Side-chain replacements in a minibinder against MraZ

The target was the transcriptional regulator MraZ from Candidatus Caldatribacterium.

Target sequence: MFVGQYAHGVDEKGRVIIPSAFREKLGGKVYLSRGIEHCIFLYPEDSWGNLYAKISSLSLTRKETRDFARLFLSTVAITTLDAQGRIALPAYLREYARIGRKVMLIGVGTRVEIWGEELWREYVSTVEERFAEISEHIVDTGI

Starting binder sequence: NKDEEDEEFLEEFLEILNVQYEQLLEEREEVEASGDEELIEEFYRFFDNFLRLRRAVIRLIEAYRRRRQ

Predicted structure:
Amino acid sequence: MFVGQYAHGVDEKGRVIIPSAFREKLGGKVYLSRGIEHCIFLYPEDSWGNLYAKISSLSLTRKETRDFARLFLSTVAITTLDAQGRIALPAYLREYARIGRKVMLIGVGTRVEIWGEELWREYVSTVEERFAEISEHIVDTGI
Amino acid sequence: NKDEEDEEFLEEFLEILNVQYEQLLEEREEVEASGDEELIEEFYRFFDNFLRLRRAVIRLIEAYRRRRQ
Repeated sequence: MFVGQYAHGVDEKGRVIIPSAFREKLGGKVYLSRGIEHCIFLYPEDSWGNLYAKISSLSLTRKETRDFARLFLSTVAITTLDAQGRIALPAYLREYARIGRKVMLIGVGTRVEIWGEELWREYVSTVEERFAEISEHIVDTGI
Repeated sequence: NKDEEDEEFLEEFLEILNVQYEQLLEEREEVEASGDEELIEEFYRFFDNFLRLRRAVIRLIEAYRRRRQ
């Protein structure tokens, strides 16, 4: 289970350090995809057991199952942790997530999310404003 | 039934892919304008693979619909 948040810099080659708290559960090979709300999803290898089980549950032949899994995985980037515990973020994912010099790595249960620091701060600020507005509305209506 | 559940799963997945498709079309303009050869190459490799996946999902949904007729 991935929990907590960590701030790290991004080097000139687009590499980021994976927090030691996450490394044991991730293992040495990790998978990256476009995330929801302009972030990067980071998965351990064993996350694909759930995907394969879902694909295999469809009424498909063995060949169709293999073909579909291959197409799905062709949209997922794979990388390994280097000796210093870093992974390279592909340029197209850094562009999608608008990652500059710093990221936030967020544990969200079954995965890690990698956010550009600025987008993460904007997201948190927006969420806080929404809950402040909800509280003000409740007080105004006499809850 | 099982076929309706499978079709519904694929339709929900396609909705996600359609949102990503629209995002990719907008990103394409920025990526091409960047002049960054590595980014452009990586983007189009991903985009081509994404389009193949989306087409495959559409065809699977169509196959499920034909089975129910």

All structures and binding outcomes described here were computed, with no affinity measurements behind them.

The first mutant combined V31H, L39T and L60I, and it ranked far lower than the starting design. Originally, binder L39 lay against target A91, Y92 and E95, binder V31 grazed target E95, and binder L60 rested on target F68. The mutant could not be placed reliably on MraZ. Shortening residue 39 may have cost nonpolar contact, but the three effects could not be separated.

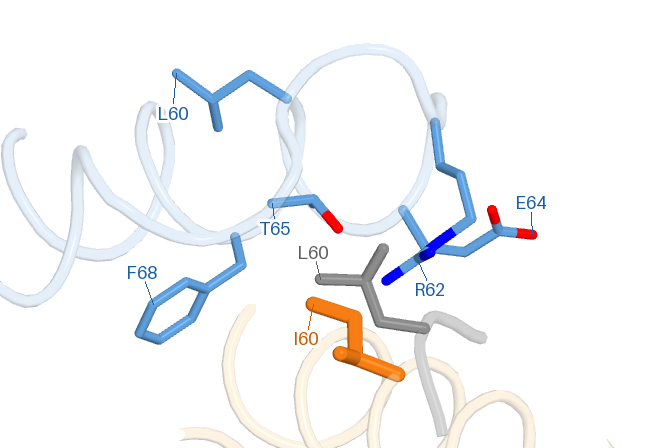
Binder replacement L60I, with the old side chain gray, the new one orange, and target L60, R62, E64, T65 and F68 blue. Only one of the repeated predictions is pictured each time, with dashes for its possible hydrogen bonds; the description keeps to bonds found in a majority of the models.

L53W alone was predicted to weaken binding greatly. The leucine, on the binder's second helix, had sat among target F68, L71, F72 and T75, a largely hydrophobic patch. With tryptophan there was no dependable model of the complex, which suggested that the indole was too bulky for the space.

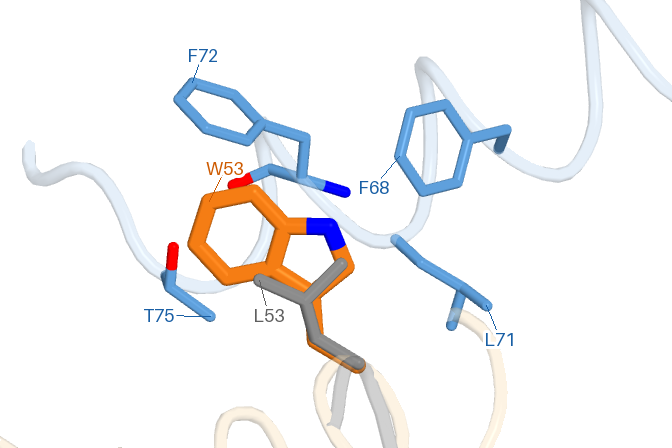
L53W overlaid on the earlier design's pose, among target F68, L71, F72 and T75.

Together, E27N, V57F and R67Q gave a much poorer predicted binder. Binder E27 had formed a salt bridge with target R34, while binder V57 met target F68 and binder R67 brushed target S59. The mutant's binding mode was uncertain. A neutral asparagine cannot keep the ion pair, and a phenylalanine might crowd target F68, so either could have contributed.

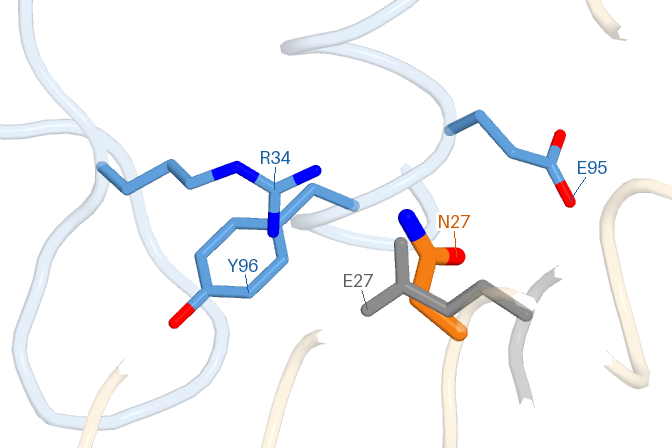
E27N on the binder, with target R34, E95 and Y96.

With F9M, the modelled interaction got much weaker. The phenylalanine, on the binder's first helix, had leaned against target K54, and no convincing arrangement emerged without it. A flat ring probably offered the aliphatic part of that lysine a better surface than flexible methionine could.

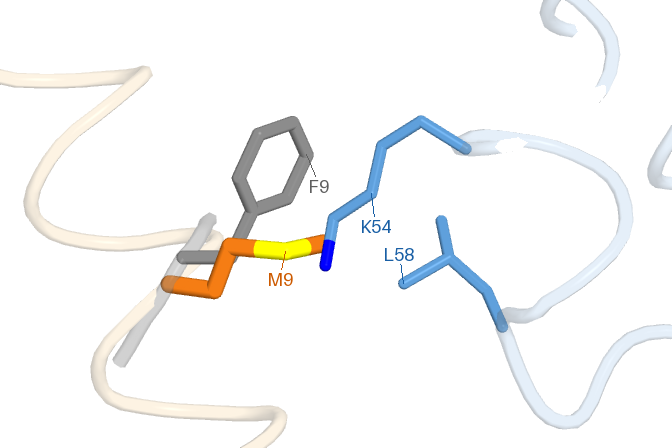
F9M superimposed on the earlier design's pose, beside target K54 and L58.

The D6Y mutant ranked far lower. Binder D6 had touched target L58 and hydrogen-bonded to the backbone of target S59, both in a loop. The tyrosine version had no reliable placement. A short carboxylate is well suited to accepting a backbone hydrogen bond, and a long aromatic side chain presumably could not reproduce that geometry.

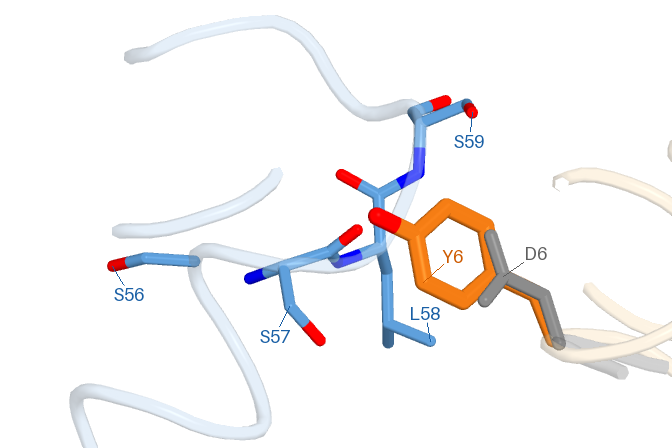
D6Y laid onto the earlier design's pose, next to target S56, S57, L58 and S59.

R28Q, E30R and A63I, made together in the starting design, were predicted to strengthen binding. Binder E30 had put a negative charge close to target E95, and arginine turned that into a salt bridge, although it also lay near the positive target R98. Binder residue 28 made no lasting contact in either form, and the new I63 just reached target E64. Elsewhere, binder L10, L60 and R67 gained contacts with target F68, L60 and S59, respectively. The charge reversal was a plausible cause, but it was not tested alone. This mutant became the working design.

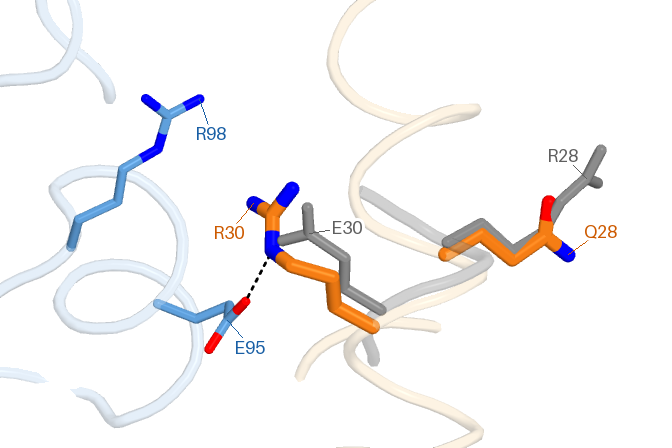
E30R and R28Q on the binder, with target E95 and R98.

A mutant carrying R30K, F46W and A56R was expected to be a much weaker binder than the working design. Binder K30 lost the bridge to target E95 yet stayed near target R98, and binder R56 lay against target F68 and L71. The tryptophan kept the phenylalanine's contacts with target T75 and Y92 but exchanged target R34 for V76 and A77. Binder I16 and Q20 found new contacts along target residues 34 to 36, while the salt bridge from binder E27 to target R34 disappeared. Losing both ion pairs may have outweighed the gains.

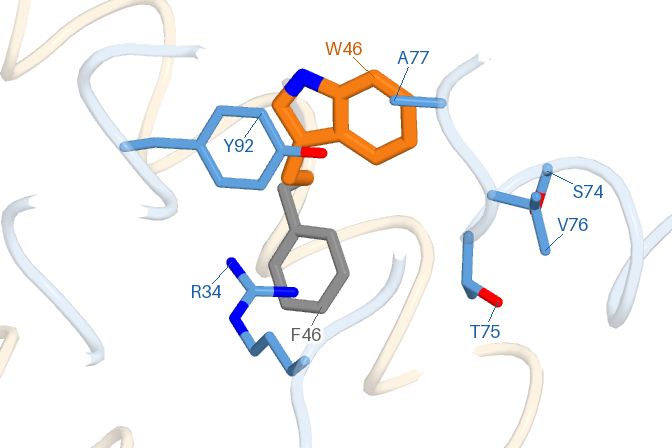
F46W among target R34, S74, T75, V76, A77 and Y92.

The combination of V19I, Q20E and A56T ranked far lower. Binder I19 reached target I36 and binder T56 met target L71, while residue 20 still only skimmed target R34. Hydrogen bonds appeared from the binder's first helix to target H38 and Y96. On the second helix, however, E42 lost its bonds to the backbone of target A91 and Y92, and N49 lost its bond to that of target S74. The binder seemed to have engaged one helix at the other's expense.

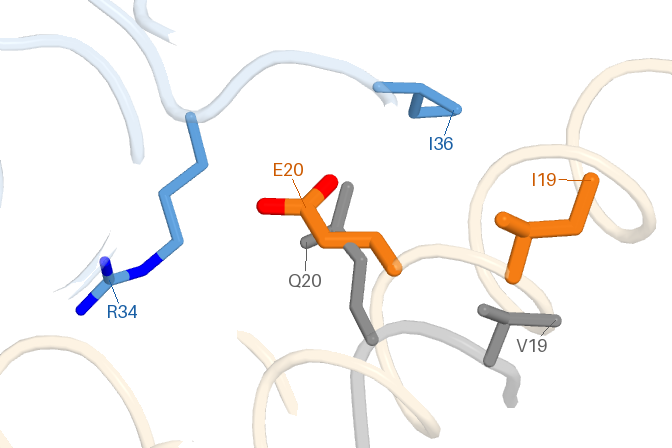
Q20E and V19I, shown with target R34 and I36.

Introducing Q20E, E41A and F46Y made the modelled interaction much weaker. Binder E20 gained a salt bridge with target R34, binder Y46 kept the phenylalanine's partners, and residue 41 stayed clear of the target. The only loss was between binder L10 and target F68, so the contacts did not explain so large a drop.

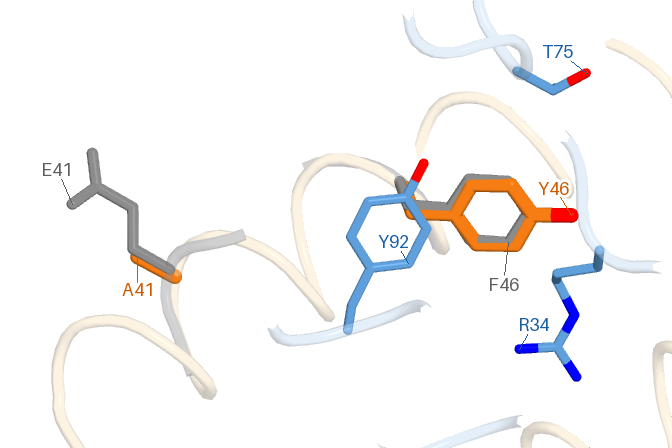
F46Y and E41A, shown with target R34, T75 and Y92.

A56Y on its own produced a better predicted binder. The alanine had scarcely reached target L71. Tyrosine spread across target D67, F68 and L71 and hydrogen-bonded to the backbone of target E64. The ring apparently covered an unused stretch of helix surface, with its hydroxyl adding a polar anchor. A56Y joined R28Q, E30R and A63I in the working design.

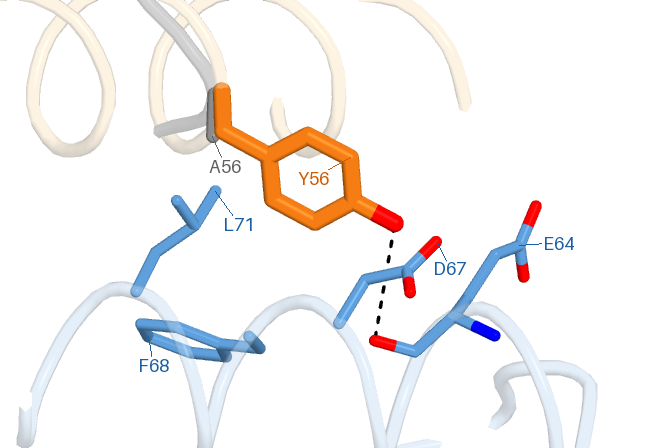
A56Y beside target E64, D67, F68 and L71.

The next mutant, with E27N, F50L and L53V, was predicted to weaken binding sharply. It removed the charge that paired with target R34, shrank a side chain in light contact with target T75, and shortened the leucine in the hydrophobic patch. No trustworthy complex was obtained. Both mutants containing E27N had now fared badly, though each carried other replacements that could have been responsible.

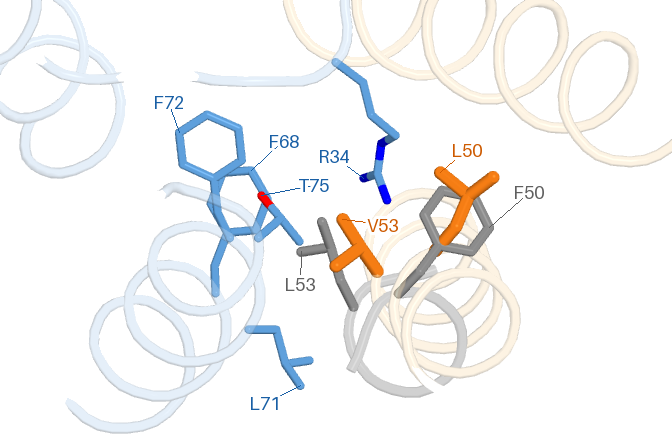
L53V and F50L, with target R34, F68, L71, F72 and T75.

L24D ranked lower than the working design. The leucine had rested against target R34, and aspartate kept that contact and added a salt bridge. But binder E27 lost its own bridge to that arginine, binder F46 lost contact with it, and binder E42 lost its bond to target A91. Despite new contacts along the first helix, the aspartate appeared to compete for an arginine that was already well engaged.

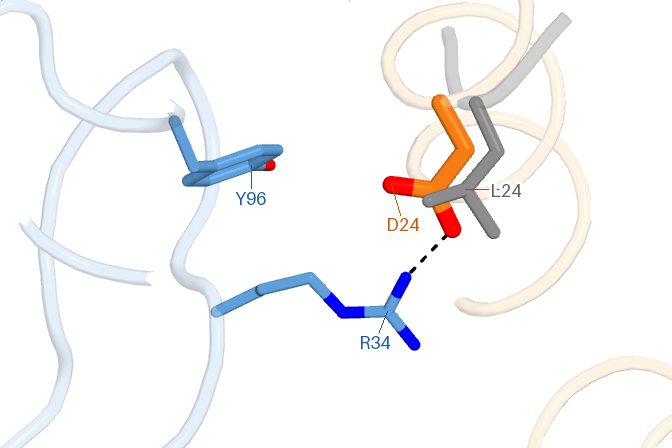
L24D next to target R34 and Y96.

Reversing a charge with R67E gave a poorer predicted binder. In the working design, binder R67 touched target S59 and hydrogen-bonded to its backbone, whereas glutamate made no persistent contact. Being shorter and unable to donate a hydrogen bond, it probably could not hold the loop. Gains at binder D6, F9 and L60 did not compensate.

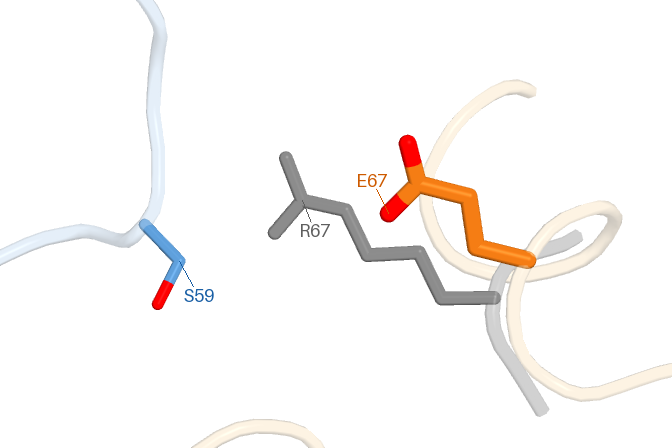
R67E on the binder, with target S59.

The modelled interaction got weaker with Y64A. Binder Y64 had bonded to the backbone of target S59 and lain against target L60. Alanine did neither, and binder R67 also lost its close fit against target S59. The same gains appeared as with R67E and again fell short, suggesting that both long side chains helped secure this loop.

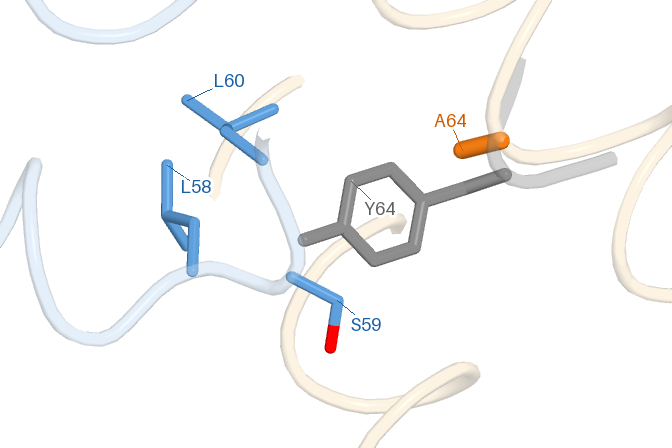
Y64A beside target L58, S59 and L60.

The F9K mutant was expected to be a weaker binder. Lysine gave up the ring's contact with target K54 and found no stable partner, perhaps because the like charges repelled. Binder Y64 also took over from R67 in resting against target S59. Since uncharged methionine had also ranked lower here, loss of the ring was the simplest shared explanation.

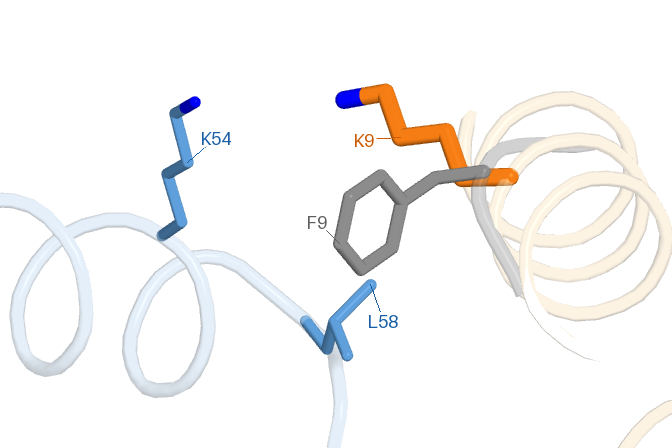
F9K near target K54 and L58.

Y56W ranked lower. Tryptophan covered target E64, D67, F68 and L71, much as tyrosine had, but the hydrogen bond to the backbone of target E64 was gone. This implied that the hydroxyl, or the fit of the smaller ring, mattered beyond aromatic coverage.

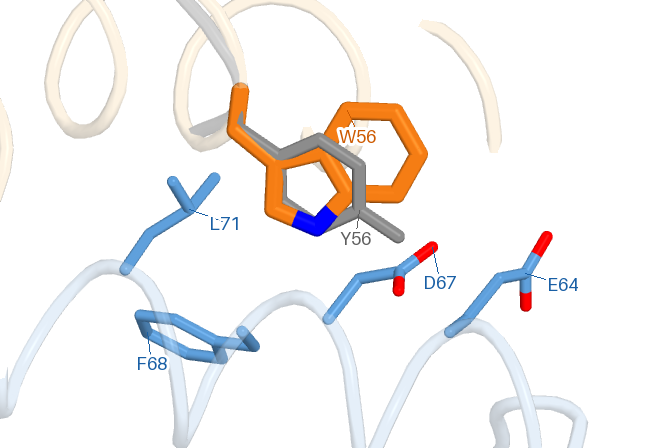
Y56W with target E64, D67, F68 and L71.

F46W, this time by itself, was predicted to weaken binding. The indole again left target R34 for V76 and A77. As before, binder E27 lost its salt bridge, binder L39 lost target Y92, and binder E42 lost its bond to target A91, while the first helix gained other contacts. The single replacement was therefore enough to cause this rearrangement, probably because the larger ring did not fit the original seat.

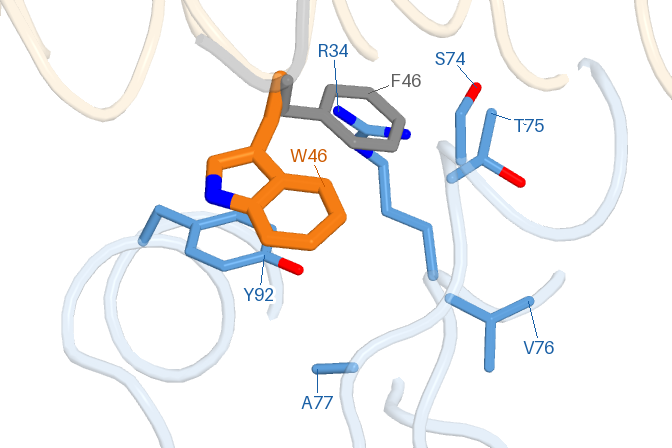
The single replacement F46W, with target R34, S74, T75, V76, A77 and Y92.

L39F left predicted binding essentially unchanged. Phenylalanine met target A91, Y92 and E95 just as leucine had, although binder E42 lost its hydrogen bond to the backbone of target Y92. The site seemed to accept a larger hydrophobic group without benefit, and the working design kept its leucine.

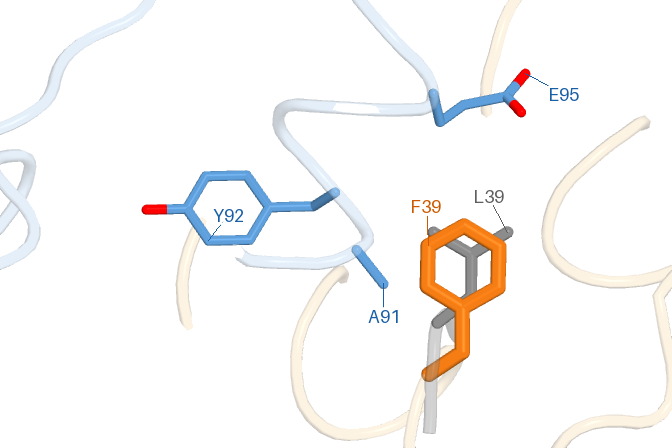
L39F against target A91, Y92 and E95.

Combining Q23E, R30E and Y56A yielded a poorer predicted binder. Binder E23 formed a salt bridge with target R34, which the glutamine had only brushed. The other two replacements restored starting residues, putting a negative charge back near target E95 and leaving residue 56 with only a faint contact to target L71. Those reversions likely outweighed the new bridge, though their separate costs were unknown.

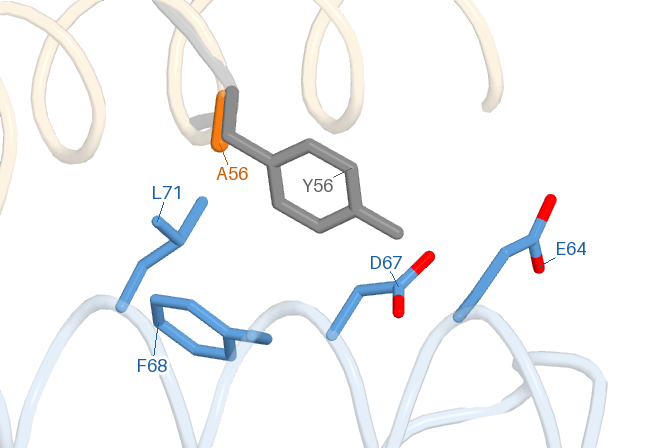
Y56A beside target E64, D67, F68 and L71.

The best design overall carried R28Q, E30R, A56Y and A63I. It ranked far higher than the start, and its interface was predicted with confidence.

Final binder sequence: NKDEEDEEFLEEFLEILNVQYEQLLEEQERVEASGDEELIEEFYRFFDNFLRLRRYVIRLIEIYRRRRQ

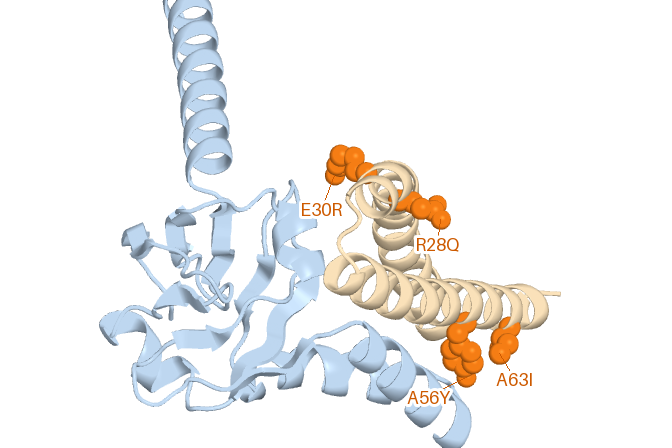
The whole final complex, with the target pale blue, the binder pale orange, and side chains that differ from the start as orange spheres.

Taken together, the predictions favored a binder that covered target F68, L71, F72 and T75 with well-fitted hydrophobic side chains, namely L53 supported by L10, F13, V57 and L60. Tyrosine at binder position 56 extended that coverage, added a backbone hydrogen bond, and was the only replacement to rank higher by itself. Along target residues 54 to 60, the models preferred an aromatic ring at binder position 9 and the binder's D6, Y64 and R67 as hydrogen-bond partners for the backbone of target S59.

Around target R34, they favored the binder's L24, E27 and F46, with leucine or phenylalanine at position 39 against target Y92, and with binder E42 and N49 bonded to the target backbone. Arginine at binder position 30, facing target E95, was favored as well, though only on the evidence of combined replacements. The predictions argued against tryptophan at binder positions 46, 53 and 56, and against removing the side chains that held the target's S59 loop. They also gave no support to extra acidic residues near target R34, since every mutant that added one ranked lower, even when it made a new salt bridge.